Target, a bacterial alpha-L-rhamnosidase N-terminal domain-containing protein from Bacillota: MVLPITKSARRFGYIIWNRSKNPEVEKMLDGLTTVKVYLNGFYLGEKKIDRKYYRISLGYKFTRALPEDAKFYVLKLEDKNKLKVECE

Starting nanobody binder, numbered sequentially along the chain: QVQLQESGGGLVQPGGSLTLSCAASGYTFSTYNMGWFRQAPGKENEGVAAIFAIGDPTTYADSVKGRFTISRDNAKDTVYLRMNSLKPEDTAIYYCASKRSGGRGSRGSIYWGQGTQVTVSS

Predicted complex (target, then binder):
């Protein structure tokens, strides 16, 4: 699934979704409290799913290091709890 | 034709140190994220450390944080993993990995080296 990399998400280091606009993210993450995050193929660690603010922290130093023409996160959940994050 | 070649593995006593190297060829090294994975017998492939192309931010698995350091030398097209305070549970085949840093056209495969064995035993 695809989420925009907003200016705020890039500046502060998040994957951010909207519960009503992106219900597929809630469905994908159902039953999980944490995920093992891989950014562009490389492991970032186990990250908490923040369901109060609908976000997962990648870390601002990594999101600010994404190429400027990267406009979307492409998300895939593998092996129950491995969140694969690609950027396009 | 991306090629990655690891070196520097070997047998070391607990508490010892090793530095792994990964020489890269066949692409513009500076635009690729680089990292290390490891696999012990009977276990899944585990991400160990990575260094991202833009700004060189680094990340580590919790199991190695504070003991391992990843670095890159763009003049030599080489990424390094300095491993200190080695433990028996660090025993594994270590694989170098490379992937374009992202953006348009960035959905290419991760490229893997052939692996280098690290054995931590008395």
């Amino acid at each position: 699934m695809v989420l925009p990399i907003t200016k705020s998400a890039r500046r502060f280091g998040y994957i951010i979704w909207n519960r009503s606009k992106n219900p597929e993210v809630e469905k994908m993450l159902d039953g999980l409290t944490t995920v093992k995050v891989y950014l562009n193929g490389f492991y970032l660690g186990e990250k908490k799913i923040d369901r109060k603010y609908y976000r997962i922290s990648l870390g601002y130093k990594f999101t600010r290091a994404l190429p400027e023409d990267a406009k979307f996160y492409v998300l895939k959940l593998e092996d129950k709890n491995k969140l694969k994050v690609e950027c396009e | 034709q991306v090629q990655l070649q690891e070196s520097g593995g070997g047998l070391v006593q607990p508490g010892g140190s090793l530095t792994l190297s990964c020489a890269a060829s066949g692409y513009t090294f500076s635009t690729y994220n680089m990292g290390w994975f490891r696999q012990a017998p009977g276990k899944e492939n585990e991400g160990v450390a990575a260094i991202f192309a833009i700004g060189d931010p680094t990340t580590y698995a919790d199991s190695v944080k504070g003991r391992f350091t990843i670095s890159r030398d763009n003049a030599k097209d080489t990424v390094y993993l300095r491993m200190n305070s080695l433990k028996p549970e660090d025993t594994a085949i270590y694989y170098c990995a490379s992937k374009r840093s992202g953006g348009r056209g960035s959905r290419g495969s991760i490229y893997w080296g052939q692996g280098t064995q690290v054995t931590v035993s008395s």

All structures and binding outcomes here were predicted by a model, and none was measured in an experiment.

## Variant 1: T59I+R107H

The binder's T59, in CDR2, rested on target L44 and F62, while R107, in CDR3, formed a salt bridge with target E88. Placed in the starting design, T59I+R107H was predicted to shift binding very unfavorably. No reliable complex emerged. Losing the threonine hydroxyl or the arginine charge could have been responsible.

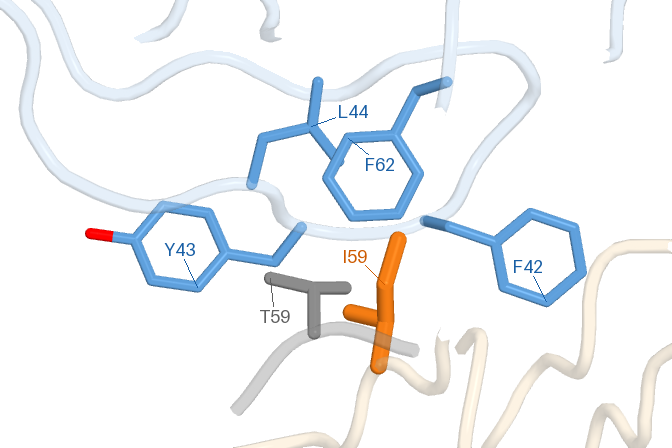
T59I near target F42, Y43, L44 and F62, with the old side chain gray, the new one orange and target residues blue. The close-ups each come from a single predicted structure, whose polar contacts are dashed; only those that persist from model to model count as bonds in the text.

## Variant 2: I110M

The binder's I110, in CDR3, lay against target F42. Introducing I110M raised predicted affinity. Methionine kept F42 and also reached target G41, although binder A97 lost touch with F42. A flexible, unbranched chain probably fitted better beside the ring. This became the working design.

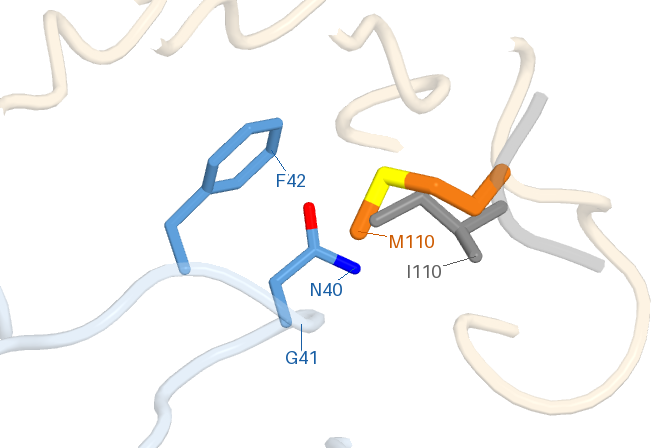
I110M beside target N40, G41 and F42.

## Variant 3: Y32H+G103A

The binder's Y32, in CDR1, had no lasting target contact, and G103, in CDR3, only grazed target P67, D69, A70, C87 and E88. The Y32H+G103A variant was expected to bind more tightly than the working design. Neither new residue held a steady contact, and binder I54 and P57 lost target P67 and A65, respectively, so the contacts did not explain the gain. Both swaps were carried forward.

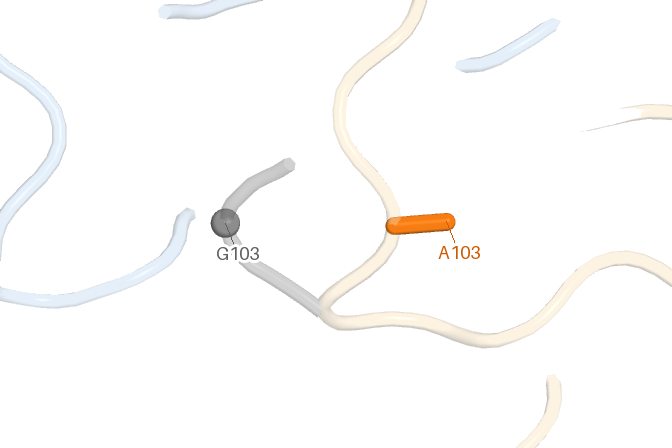
G103A, with the old binder laid onto the new pose and no target residue close enough to draw.

## Variant 4: T59Y+M110F

The binder's T59 hydrogen-bonded to the backbone of target L44 and touched L44 and F62; M110 covered target G41 and F42. The short version for T59Y+M110F: likely much worse binding. The model found no convincing pose. Either ring may have crowded a snug site, and the working design stayed unchanged.

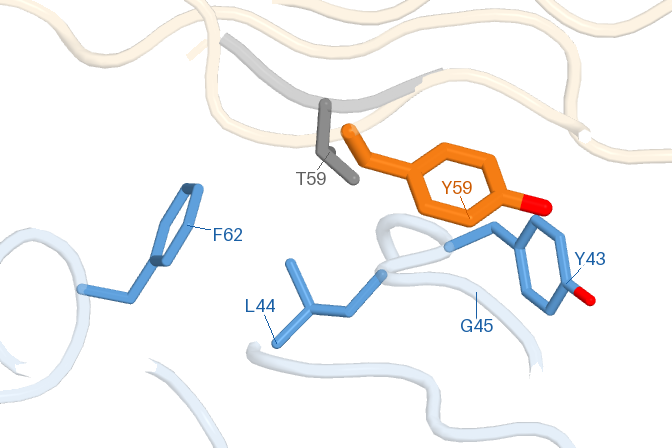
T59Y near target Y43, L44, G45 and F62, with the variant laid onto the earlier pose.

## Variant 5: T59K+R104P

The binder's T59 sat on target L44 and F62, while R104, in CDR3, paired with target D69 and leaned on E88. In the working design, T59K+R104P shifted predicted binding strongly for the worse. Lysine kept the threonine's contacts but approached target K47, and proline held no contact. Smaller contacts came and went elsewhere. Charge repulsion and the lost salt bridge were both plausible causes.

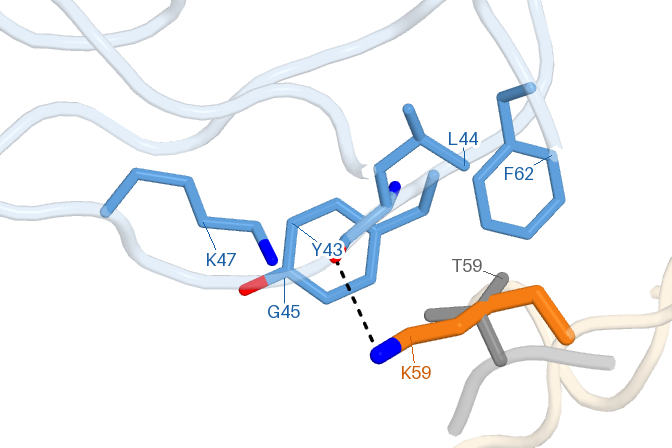
T59K among target Y43, L44, G45, K47 and F62.

## Variant 6: F52Y+T58Y

In the binder's CDR2, F52 nestled among target L39, F42, L44 and F62, and T58 brushed F62. Introducing F52Y+T58Y sharply lowered predicted affinity. No dependable pose remained. Burying a hydroxyl in that hydrophobic patch may have been costly, though the added bulk at 58 could also have mattered.

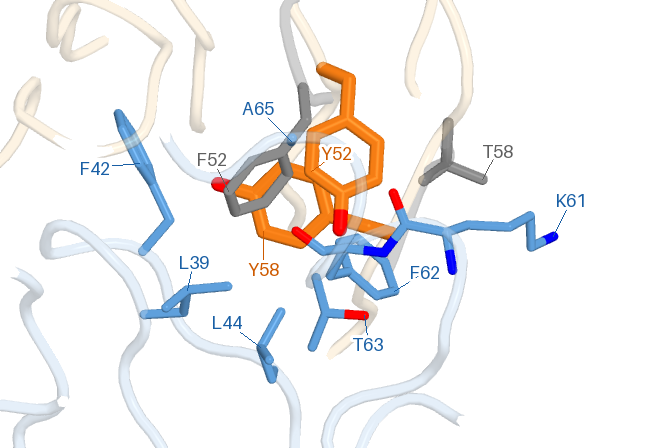
F52Y+T58Y near target L39, F42, L44 and F62, with the variant laid onto the earlier pose.

## Variant 7: R100K+R104E

In the binder's CDR3, R100 skimmed target N40, and R104 engaged target D69 and E88. The R100K+R104E variant was expected to bind less tightly than the working design. Lysine remained marginal, while glutamate lost the arginine's contacts; binder I54 regained target P67. Reversing the charge beside acidic residues seemed the likelier cause.

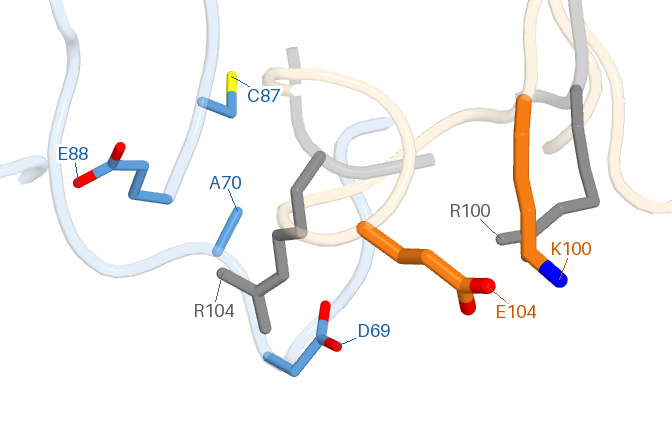
R100K+R104E with target D69, A70, C87 and E88.

## Variant 8: G35K

The binder's G35, in CDR1, lay just within reach of target F42. The short version for G35K: likely much worse binding. The complex could not be modelled with confidence. Glycine probably left room for the target's ring, which a long, charged side chain would take away.

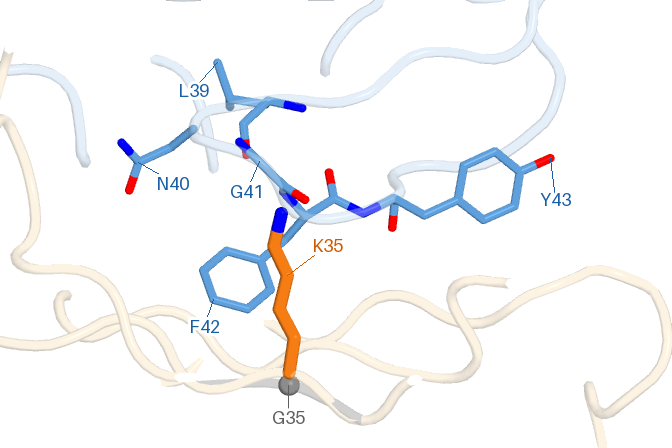
G35K near target N40, G41 and F42, with the variant laid onto the earlier pose.

## Variant 9: T58V+S98R

The binder's T58 lightly touched target F62, as S98, in CDR3, did target F42. Placed in the working design, T58V+S98R shifted predicted binding very unfavorably. No credible pose was found. Arginine may have crowded the space around F42, but its effect could not be separated from the valine's.

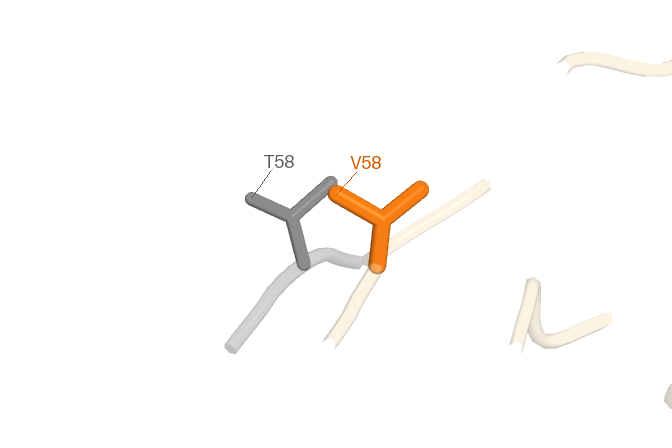
T58V, with no target residue close enough to draw.

## Variant 10: P57W+M110F

The binder's P57, in CDR2, rested on K61 and F62 of a target helix, and M110 on target G41 and F42. Introducing P57W+M110F greatly lowered predicted affinity. The pose became uncertain. M110F was shared with variant 4, which cast suspicion on a rigid ring there, though it was never tried alone.

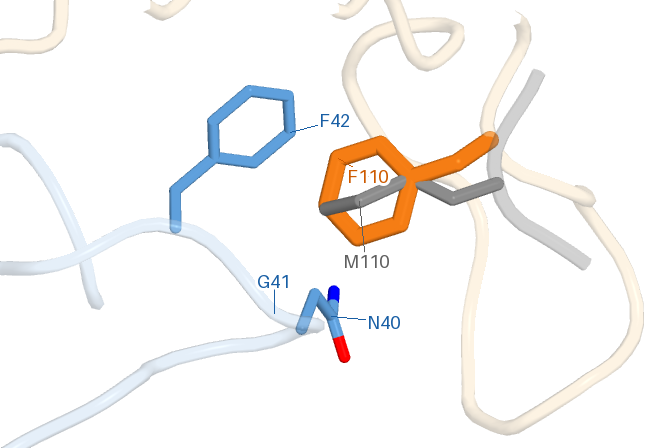
M110F beside target N40, G41 and F42.

## Variant 11: G105N

The binder's G105, in CDR3, had no persistent target contact. The G105N variant was expected to bind about as well as the working design. Asparagine touched target V74 and E86, and its backbone hydrogen-bonded to that of C87. These gains may have been offset by the cost of shedding water. The swap was not kept.

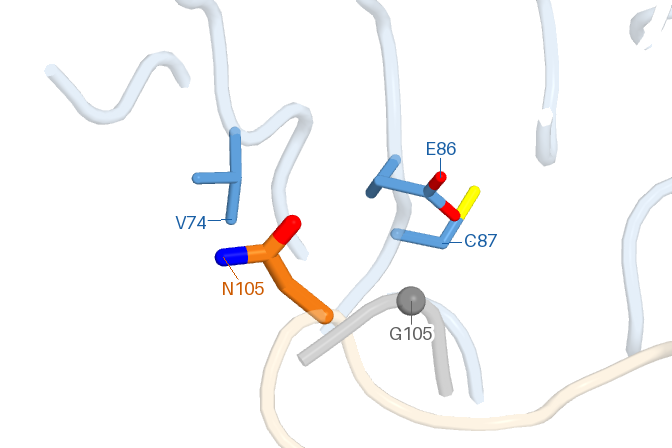
G105N with target V74, E86 and C87.

## Variant 12: P57T+K99E

The binder's P57 met target K61 and F62; K99, in CDR3, lay along target N40 and F42 and formed a salt bridge with E86. The short version for P57T+K99E: likely much worse binding. No trustworthy complex emerged. Glutamate would face a like charge at E86, and losing proline may also have loosened CDR2.

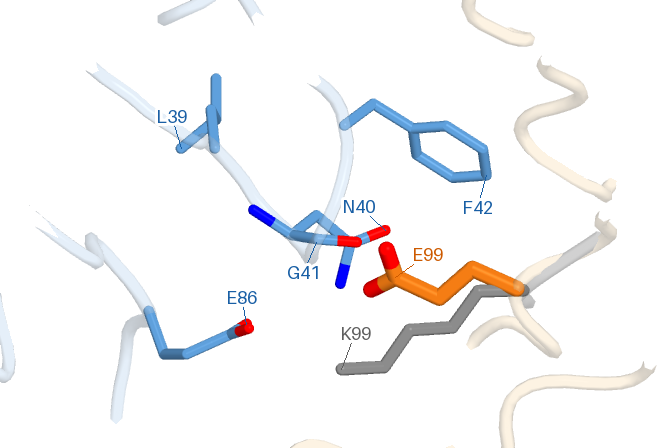
K99E near target N40, F42 and E86, with the variant laid onto the earlier pose.

## Variant 13: A50L+A103S

The binder's A50, in CDR2, touched target F42, while A103 had no stable partner. In the working design, A50L+A103S moved predicted binding far in the unfavorable direction. The model could not settle on a pose. Leucine crowding F42 seemed a likelier explanation than the small change at 103.

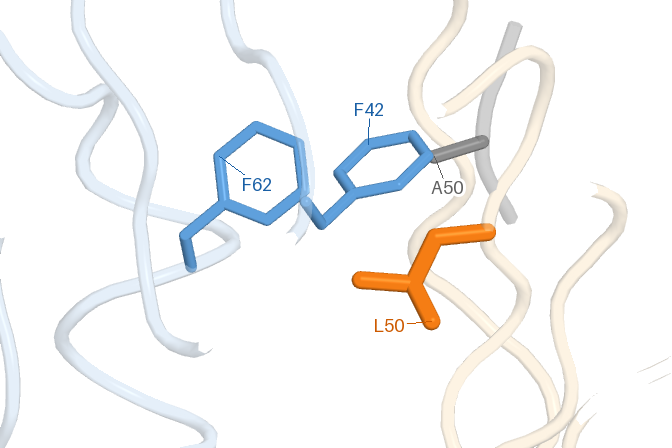
A50L beside target F42 and F62.

## Variant 14: T59V+S101E

The binder's T59 touched target L44 and F62 and bonded to the L44 backbone; S101, in CDR3, grazed target N40. Introducing T59V+S101E lowered predicted affinity. Valine kept the nonpolar contacts but lost the hydrogen bond, and glutamate reached target P67. Binder T58 gained a backbone hydrogen bond to target K61, while binder A61 lost target Y43. The missing hydroxyl at 59 may have contributed.

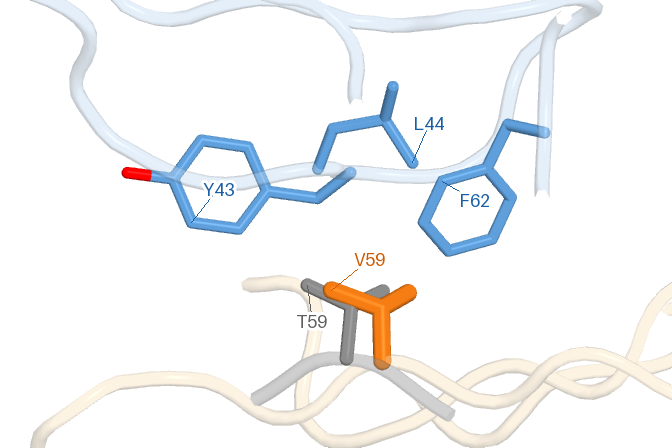
T59V with target Y43, L44 and F62.

## Variant 15: P57M+A103H

The binder's P57 leaned on target K61 and F62, and A103 made no regular contact. The P57M+A103H variant was expected to bind less tightly than the working design. Methionine added target A65 and histidine reached target E88, but binder F52 lost target F42, and T59 lost its hydrogen bond. Gains at the rim apparently came at the center's expense.

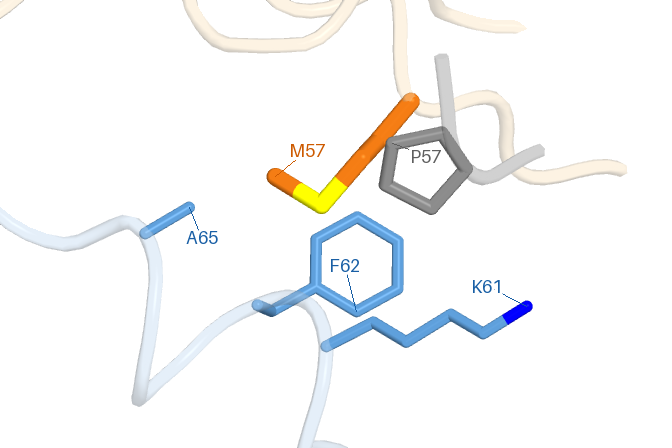
P57M against target K61, F62 and A65.

## Variant 16: G35W+I54V

The binder's G35 sat at the edge of target F42, and I54, in CDR2, touched target A65. The short version for G35W+I54V: likely much worse binding. No reliable pose survived. As with lysine in variant 8, a large residue at 35 probably obstructed F42.

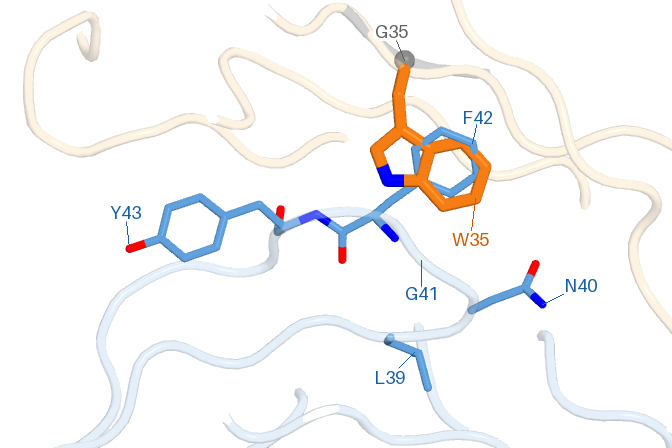
G35W near target N40, G41 and F42, with the variant laid onto the earlier pose.

## Variant 17: N33W+F52I

The binder's N33, in CDR1, hydrogen-bonded to target N40 and touched F42; F52 contacted target L39, F42, L44 and F62. Placed in the working design, N33W+F52I shifted predicted binding very unfavorably. Tryptophan touched L39, N40 and F42 without the hydrogen bond, and isoleucine retained only F62. The new ring apparently could not make up for those losses.

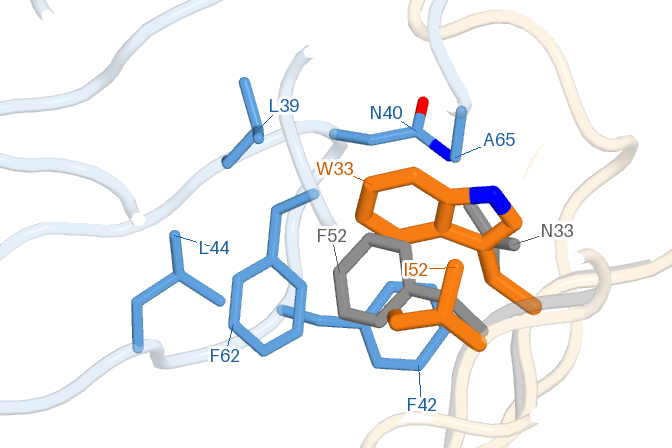
N33W+F52I among target L39, N40, F42, L44 and F62.

## Variant 18: I54V

The binder's I54 rested on target A65. Introducing I54V left predicted affinity about the same. Valine preserved the contact, suggesting that the extra carbon mattered little and that G35W drove the loss in variant 16. The swap was not adopted.

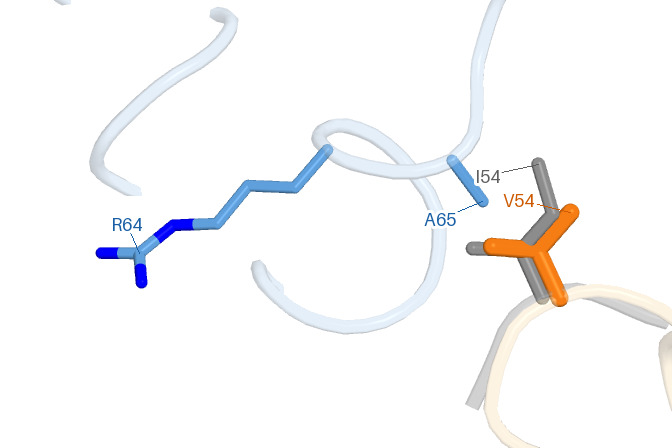
I54V beside target R64 and A65.

## Variant 19: K99R+R100H

The binder's K99 lay along target N40 and F42 and paired with E86, while R100 only brushed N40. The K99R+R100H variant was expected to bind more tightly than the working design. Arginine kept the lysine's contacts and added a hydrogen bond to the N40 backbone, and binder F52 also reached N40. Histidine stayed peripheral. Arginine's broader hydrogen-bonding group plausibly helped, though neither swap was isolated. Both were kept.

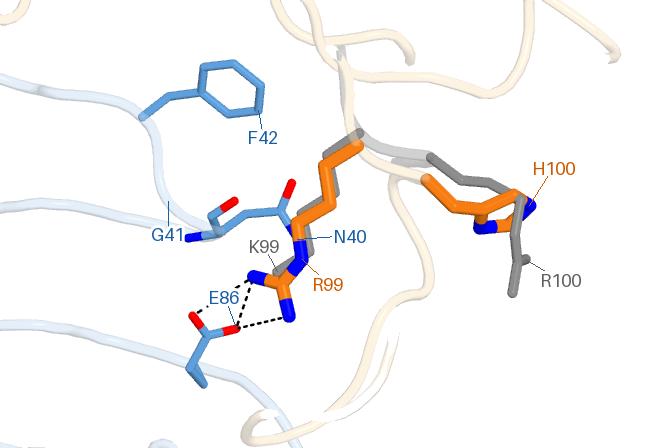
K99R+R100H with target N40, G41, F42 and E86.

## What the target wants

The best design, Y32H+K99R+R100H+G103A+I110M, had a confidently modelled interface and was predicted to bind far better than the start.

Final sequence: QVQLQESGGGLVQPGGSLTLSCAASGYTFSTHNMGWFRQAPGKENEGVAAIFAIGDPTTYADSVKGRFTISRDNAKDTVYLRMNSLKPEDTAIYYCASRHSGARGSRGSMYWGQGTQVTVSS

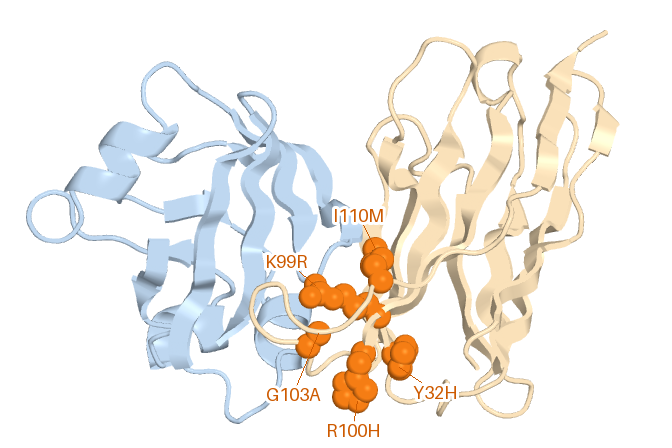
The final complex, with the target pale blue, the binder pale orange and side chains that differ from the start as orange spheres.

The predictions favored a close fit around target F42, supplied by binder N33, F37, A50, F52, R99 and M110. They favored phenylalanine at 52 for the hydrophobic patch, flexible methionine at 110, glycine at 35 and probably small residues at 50 and 98. Along the target helix, compact P57 suited K61 and F62, while either isoleucine or valine at 54 served A65.

Around that center, the preferred designs had hydrogen bonds from binder N33 and R99 to target N40, and from binder T59 to the L44 backbone. They set positive R99 and R104 against target E86 and D69, and binder E44 against target K82.

The predictions argued against bulk around target F42, acidic residues at binder 99 or 104, positive charge near target K47, and trading central contacts for peripheral ones. Most of these lessons came from paired swaps, so the evidence was most direct at binder positions 35, 54 and 110.